Engineer: The target is a DUF4260 family protein from Streptomyces: MRRRTAWTYRTPWGRTLSATAGLAALYAGVRLGGPRDRLLWTCAVLPDVALLYGAASAPTFDPLPRYAVRPYNVLHSPGVPLVLLGAARAVRSRRPAVAACGWLAHIAVDRAWGYGPRAADGSRL

The starting nanobody, numbered sequentially along its chain, is: QVQLVESGGGLVQPGGSLRLSCVASGFTFGVIFENWFRQAPGKEREFVAGVNRLVDRTYYADSVKGRFTVSRDDAKNTVYLQMNSLKPEDTGVYYCKRETLFPPYTLWGQGTQVTVSS

Folding the sequences together gives this model.
Amino acid sequence: MRRRTAWTYRTPWGRTLSATAGLAALYAGVRLGGPRDRLLWTCAVLPDVALLYGAASAPTFDPLPRYAVRPYNVLHSPGVPLVLLGAARAVRSRRPAVAACGWLAHIAVDRAWGYGPRAADGSRL
Amino acid sequence: QVQLVESGGGLVQPGGSLRLSCVASGFTFGVIFENWFRQAPGKEREFVAGVNRLVDRTYYADSVKGRFTVSRDDAKNTVYLQMNSLKPEDTGVYYCKRETLFPPYTLWGQGTQVTVSS
Repeated sequence: MRRRTAWTYRTPWGRTLSATAGLAALYAGVRLGGPRDRLLWTCAVLPDVALLYGAASAPTFDPLPRYAVRPYNVLHSPGVPLVLLGAARAVRSRRPAVAACGWLAHIAVDRAWGYGPRAADGSRL
Repeated sequence: QVQLVESGGGLVQPGGSLRLSCVASGFTFGVIFENWFRQAPGKEREFVAGVNRLVDRTYYADSVKGRFTVSRDDAKNTVYLQMNSLKPEDTGVYYCKRETLFPPYTLWGQGTQVTVSS
């Protein structure tokens, strides 16, 4: 049950740090792409498409229906956006970094609200 | 600030009926789930019935199918739970819950007591 990052969404000070990280990620994304950048805001919203997918045939998000758990956890994990940050340096382009900033901001804001990964049965961890 | 307030609970004999209401204030956008849960003493809160507004479907726990009906009045921002053929096993505190998307929030009401006893 316990995960190494659970403190980021389970403790008040952890959630405060997550909120700070989310604001920092948004600030960086706005600096890189501008406040009206479509890629930034698309990536800031896109991870919750997994919730829309879960809503297709369920009465609630708690528990999340089992078919939506893997998509939700993948889209709400920092791994892919961190690869995008690394890739931005490799391809000498700001675009992957703008995407990563929006995506990481979404994850961090979720943690600040107390949301984390889902168990295999869809329950909150 | 959004609030959900349940009403309509009470004491009723087995076989009787009650209609619960859940009124929301200051909150109308982005709601996709409107659900009823119940909690008996010493037990965990369990799903009773609900509405998925995205696909316009209702869902019922097996223990209440055919006896309970969920409905809503959007003009009054109210969700109802009609409970017929009540059994002692239906006794508990009934809570309404709303869930939104973009952003995802969960809101709970304070609960209303339903007691089914001779």

Analyst: All structures and outcomes here are computed predictions, not measurements.

Engineer: What does F33W do? In the binder's CDR1, Phe33 rests against target Ala55 and Ala58 through Phe61.

Analyst: It ranks worse than the start. Tryptophan keeps most of that packing and hydrogen-bonds to the backbone of target Ala58, but binder Tyr59 loses its own bond there. The larger ring may disturb its neighbours.

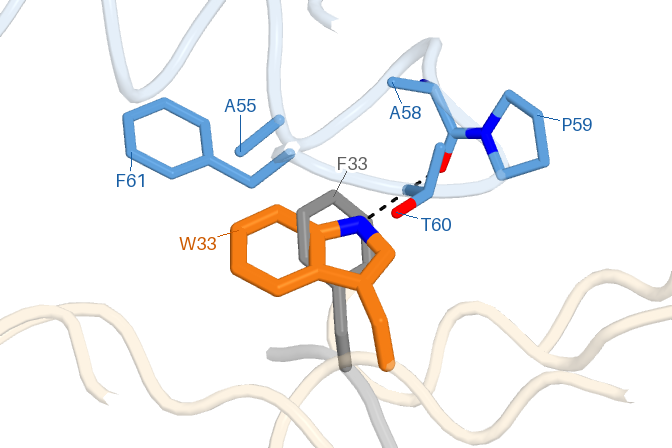
F33W beside target Ala55 and Ala58 through Phe61, with the old side chain gray, the new one orange and target residues blue. Only one of the repeated predictions is pictured each time, with dashes for its possible hydrogen bonds; only those that persist from model to model count as bonds in the text.

Engineer: And T100F, in CDR3? Thr100 only grazes target Phe61.

Analyst: This ranks better and becomes the best design so far. Phenylalanine also just grazes Phe61, and some contacts elsewhere disappear, so the contacts don't explain the gain.

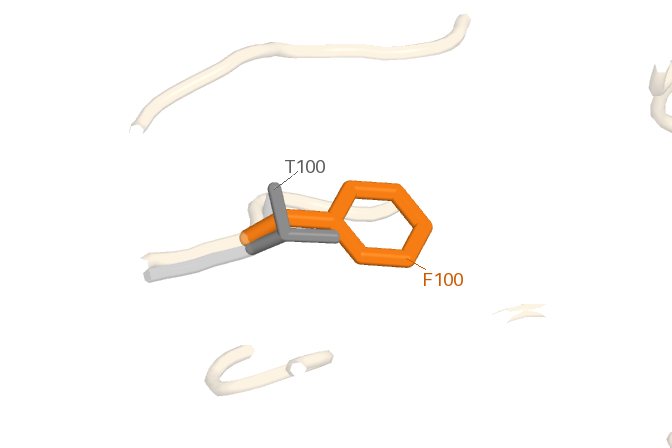
T100F, with no target residue near enough to draw.

Engineer: With Phe100 carried forward, what about F33V+Y59A+F100V? Binder Phe33 and CDR2's Tyr59 both cover target Ala58 and Pro59, while Phe100 sits at the margin.

Analyst: The variant ranks far worse, and no reliable binding arrangement emerges. Removing the rings that cover that target loop is a plausible cause, though the edits cannot be separated.

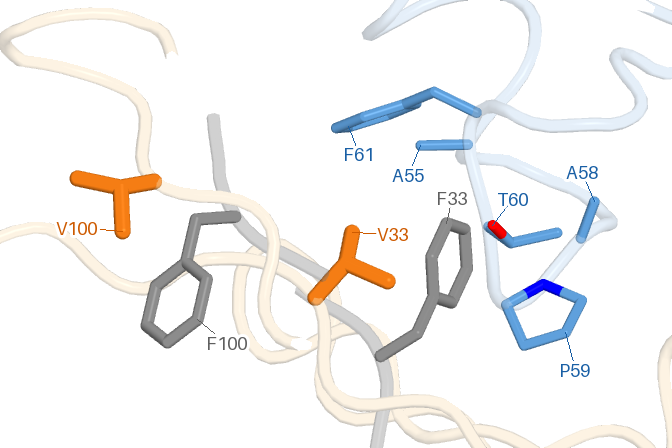
F33V and F100V, shown with target Ala55 and Ala58 through Phe61.

Engineer: How does F102K fare? In CDR3, Phe102 lies against target Val45 and Leu52.

Analyst: It is predicted to diminish binding. Lysine finds no lasting partner, and binder Pro104 loses its contacts with target Leu51 and Tyr115. In this loop, the edit apparently gives up hydrophobic packing without gaining a charge pair.

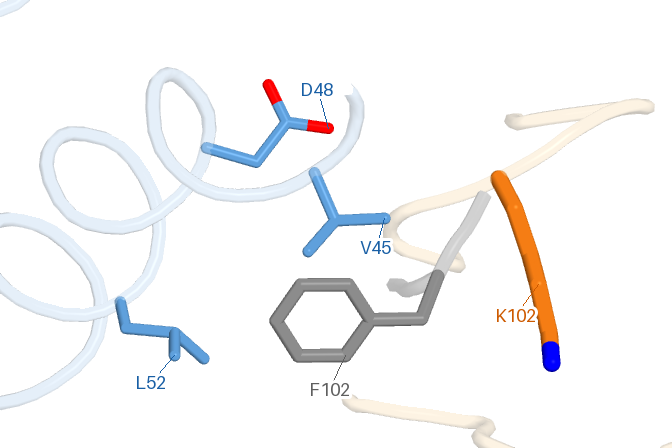
F102K near target Val45, Asp48 and Leu52.

Engineer: Take F33E+L101V+P104I. Phe33 covers the target loop around Pro59. In CDR3, Leu101 touches target Leu51 and Leu52, and Pro104 meets target Asp48 and Leu51 while its backbone bonds to Tyr115.

Analyst: The combination is predicted to be severely damaging, and the binder cannot be placed with confidence. A carboxylate facing a largely nonpolar loop could be costly, but either CDR3 edit may contribute.

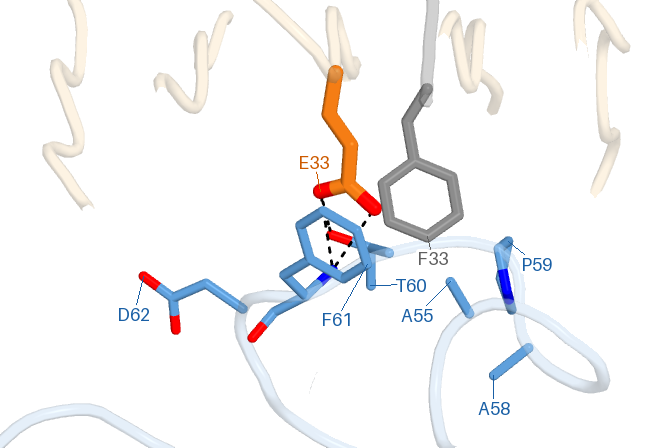
F33E with target Ala55 and Ala58 through Asp62.

Engineer: What about L101F+Y105E+T106V, all in CDR3? Leu101 sits on the two target leucines, Tyr105 brushes target Tyr115, and Thr106 has no consistent contact.

Analyst: That ranks far worse. Phe101 reaches target Asp48, Leu51 and Phe61, but neither it nor binder Phe102 retains Leu52. Glu105 and Val106 add no real contact. The bulkier ring may shift the loop, although its effect is not isolated.

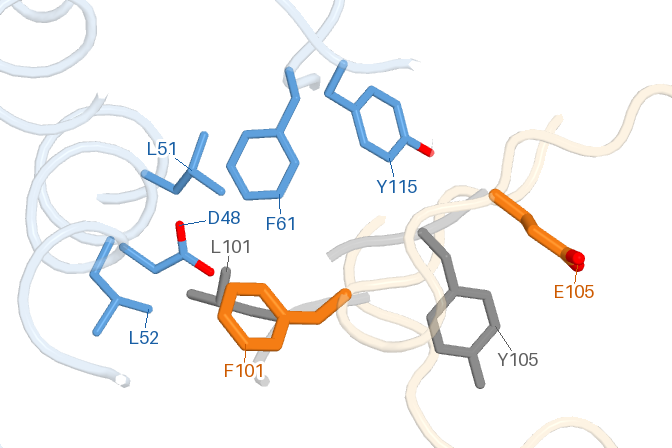
L101F and Y105E with target Asp48, Leu51, Leu52, Phe61 and Tyr115.

Engineer: And L101I alone, on those same target leucines?

Analyst: The design ranks worse. Isoleucine still touches Leu51 and Leu52, so the contacts offer no explanation. Branching closer to the backbone might fit this loop less well.

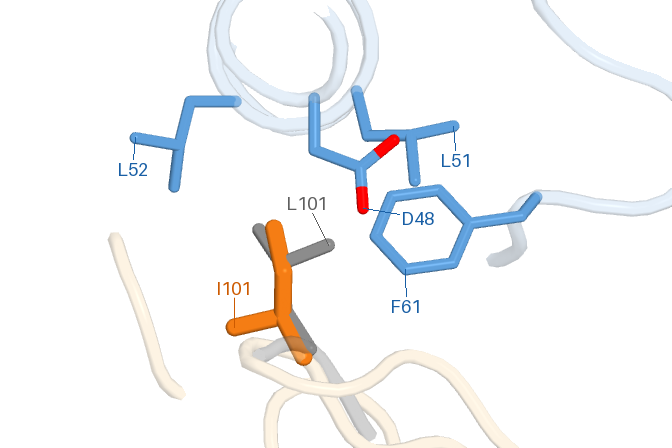
L101I among target Asp48, Leu51, Leu52 and Phe61.

Engineer: What happens with Y105H, where the tyrosine only skims target Tyr115?

Analyst: Binding is predicted to diminish. Histidine stays equally peripheral, while binder Phe102 leaves target Leu52 and contacts form around target Thr60 and Phe61. The effect is probably indirect.

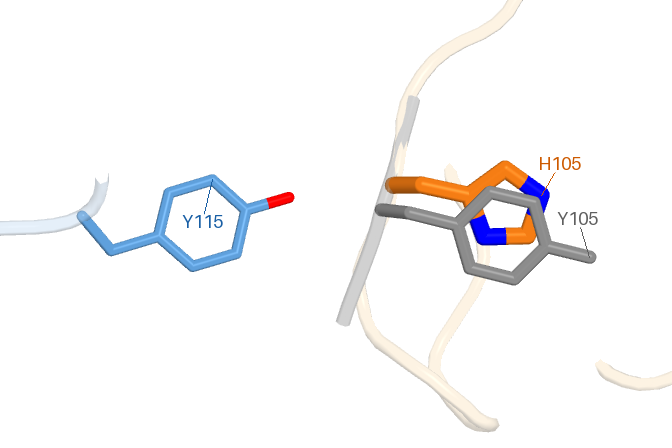
Y105H next to target Tyr115.

Engineer: Consider N52D in CDR2. Binder Asn52 hydrogen-bonds to the backbone of target Ala55 and Ala58.

Analyst: It ranks far worse. Both bonds vanish, Asp52 merely brushes target Pro59, and binder Phe33 loses its packing on both alanines. The likely reason is that an amide can donate hydrogen bonds to backbone carbonyls, whereas a carboxylate cannot.

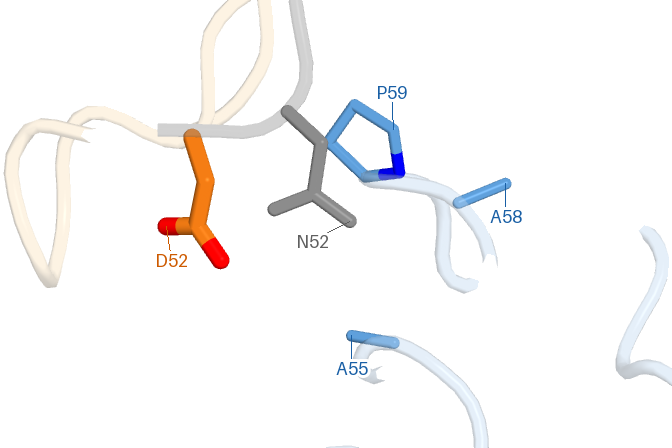
N52D with target Ala55, Ala58 and Pro59.

Engineer: How about F100D+P104F+Y105D? Phe100 and Tyr105 hardly touch the target, while Pro104 contacts its Asp48, Leu51 and Tyr115.

Analyst: This is predicted to be very damaging. Phe104 rests on target Tyr115 and makes backbone hydrogen bonds with it and Trp113. Asp105 also has a backbone bond to Tyr115, and Asp100 has no stable contact. However, binder Phe33, Leu54 and Val55 lose packing, so the new CDR3 contacts may come at the other loops' expense.

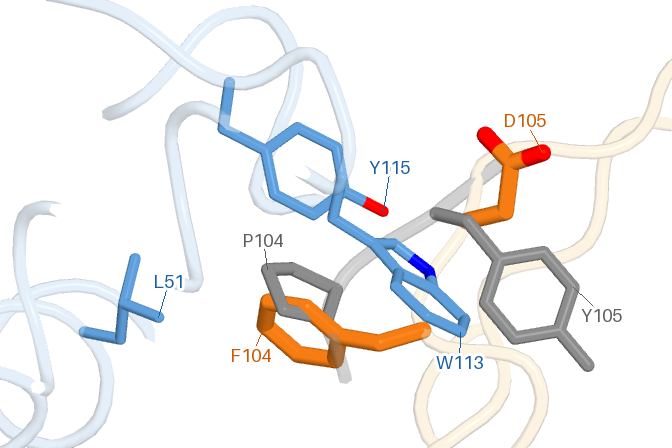
P104F and Y105D near target Leu51, Trp113 and Tyr115, with the old binder overlaid on the new pose.

Engineer: And P103I? This CDR3 proline leans on target Trp113.

Analyst: It ranks far worse. Isoleucine holds no steady contact, and binder Leu101 and Pro104 both come off target Leu51. Proline's constrained backbone probably helps shape the loop.

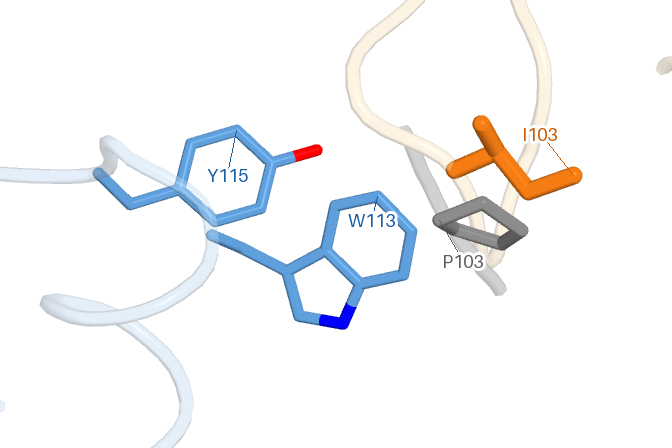
P103I near target Trp113 and Tyr115, with the old binder superimposed on the new pose.

Engineer: What of L54P+Y59I+F100S? In CDR2, Leu54 touches target Leu52 and Ala55, and Tyr59 spans target Ser57 through Pro59. Phe100 grazes target Phe61.

Analyst: A large loss of binding is predicted, with no dependable model of the complex. Proline could distort CDR2, and isoleucine lacks tyrosine's flat face, but no single edit can be blamed.

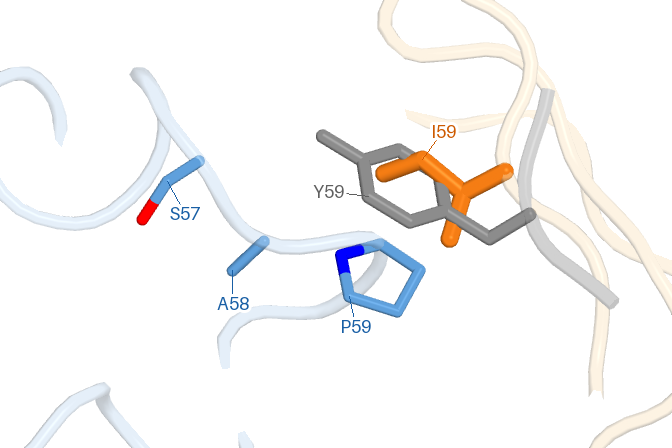
Y59I beside target Ser57, Ala58 and Pro59.

Engineer: How does F102K+P104Y+T106D fare? Phe102 lies on target Val45 and Leu52, Pro104 contacts target Asp48, Leu51 and Tyr115, and Thr106 has no regular partner.

Analyst: It is predicted to boost binding and becomes the best design so far. Lys102 forms salt bridges with target Asp48 and Asp110 and a hydrogen bond with His106. Tyr104 bonds to target Asp110 and lies against Trp113 and Tyr115, while binder Asp106 makes no lasting contact. Since F102K alone ranks worse, its companions, plausibly Tyr104, seem to help lysine reach the acidic pair.

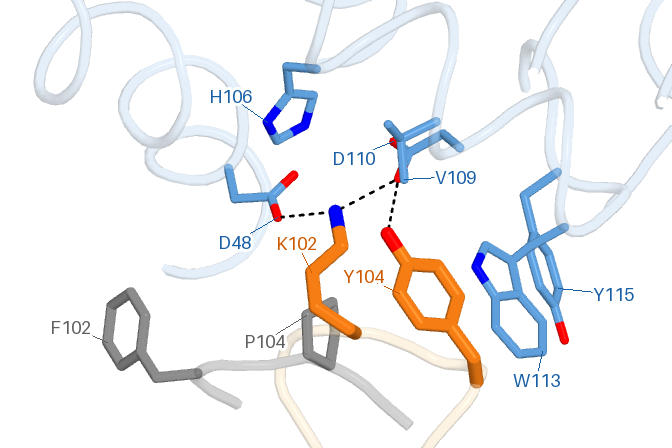
P104Y and F102K with target Asp48, His106, Asp110, Trp113 and Tyr115, the old binder overlaid on the new pose.

Engineer: Keeping those three, what does E99D do? In CDR3, Glu99 packs against target Thr60 and hydrogen-bonds to it and to the Phe61 backbone.

Analyst: The variant ranks worse. Aspartate scarcely reaches either residue. It has the same charge but is one carbon shorter, so length appears to matter.

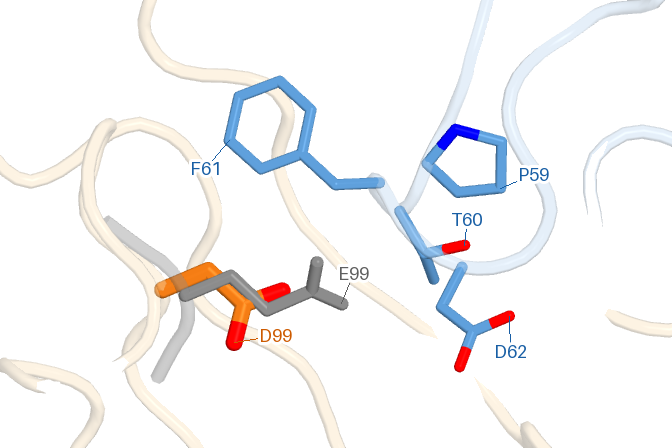
E99D beside target Pro59 through Asp62.

Engineer: And N35V in CDR1, where Asn35 hydrogen-bonds to the backbone of target Pro59?

Analyst: That is predicted to be advantageous, making it the best design so far. Valine loses the bond and only skims target Pro59 and Thr60. Elsewhere, binder Lys97 gains a salt bridge to target Asp62, and Tyr104 settles against target Val109 and Asp110. The benefit may come from this reseating.

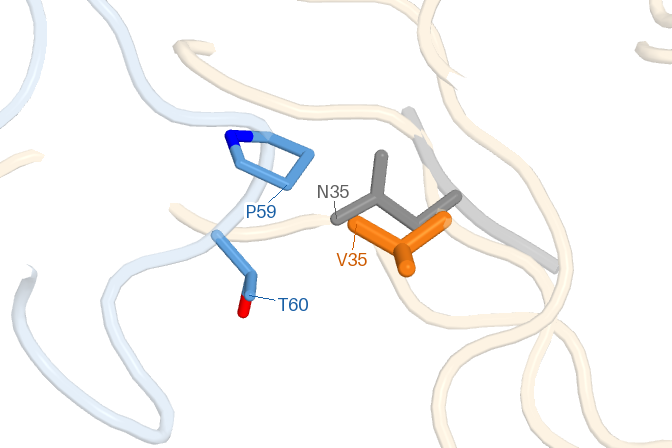
N35V next to target Pro59 and Thr60.

Engineer: With Val35 retained, what about L101Q? Leu101 now touches target Asp48, Leu51 and Leu52.

Analyst: It ranks worse. Glutamine hydrogen-bonds to Asp48 but leaves both leucines, and binder Lys102 and Tyr104 lose some packing. The polar bond apparently cannot replace the hydrophobic contact.

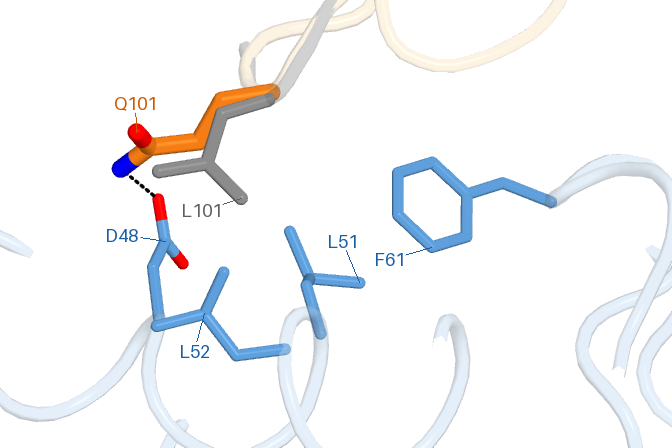
L101Q among target Asp48, Leu51, Leu52 and Phe61.

Engineer: And E99I+L101F+P103V? Glu99 bonds to target Thr60 and Phe61, Leu101 covers target Asp48 and both leucines, and Pro103 now rests on target Tyr115.

Analyst: Together they rank far worse. Ile99 touches Thr60 without the hydrogen bonds, Phe101 keeps leucine's partners and adds Phe61, and Val103 hardly reaches the target. The Lys97 salt bridge and Tyr104's bond to target Asp110 also go. Lost polar bonds and a looser loop could both contribute.

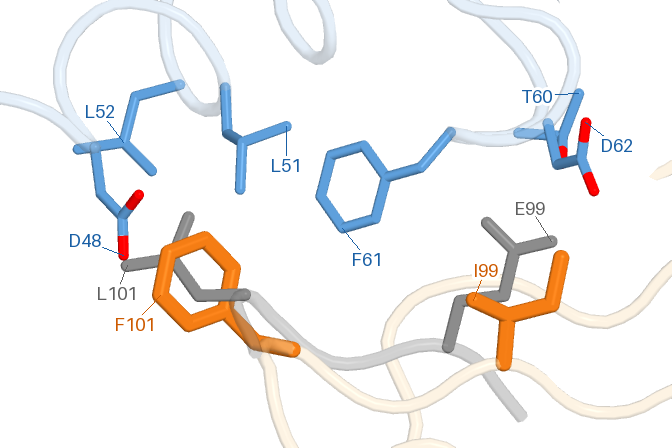
L101F and E99I with target Asp48, Leu51, Leu52 and Thr60 through Asp62.

Engineer: Which design is best overall?

Analyst: The one carrying N35V+T100F+F102K+P104Y+T106D. It ranks far better than the start, and its interface is predicted with confidence. Its sequence is: QVQLVESGGGLVQPGGSLRLSCVASGFTFGVIFEVWFRQAPGKEREFVAGVNRLVDRTYYADSVKGRFTVSRDDAKNTVYLQMNSLKPEDTGVYYCKREFLKPYYDLWGQGTQVTVSS

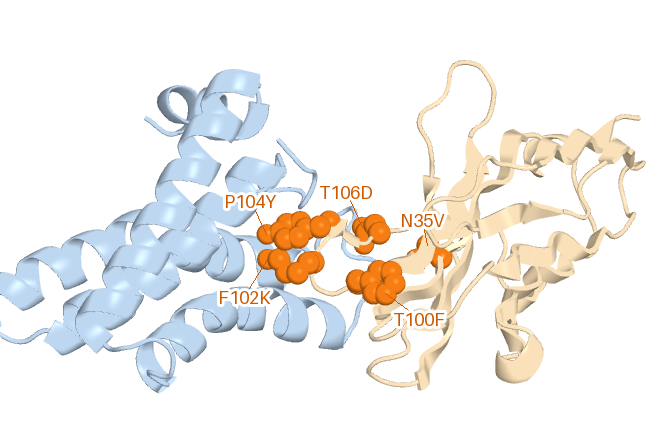
The final complex, with the target pale blue, the binder pale orange and side chains that differ from the start as orange spheres.

Engineer: What does this target want from a binder?

Analyst: Along target Ala55 through Asp62, the predictions favor aromatic cover from binder Phe33 and Tyr59, with framework Phe47 also on Pro59. They favor a hydrogen-bond donor at binder 52, glutamate's reach at 99, and valine at 35, which accompanies the Lys97 salt bridge. Phenylalanine is preferred at 100, for unclear reasons.

Against the target helices, they favor leucine at binder 101, proline at 103, and Lys102 together with Tyr104, which between them engage target Asp48, Asp110, Trp113 and Tyr115. That pairing is seen only alongside binder Asp106.

The binder changes they disfavor are tryptophan at 33, aspartate at 52 or 99, isoleucine or glutamine at 101, replacing Pro103, histidine at 105, and lysine at 102 without its companion edits.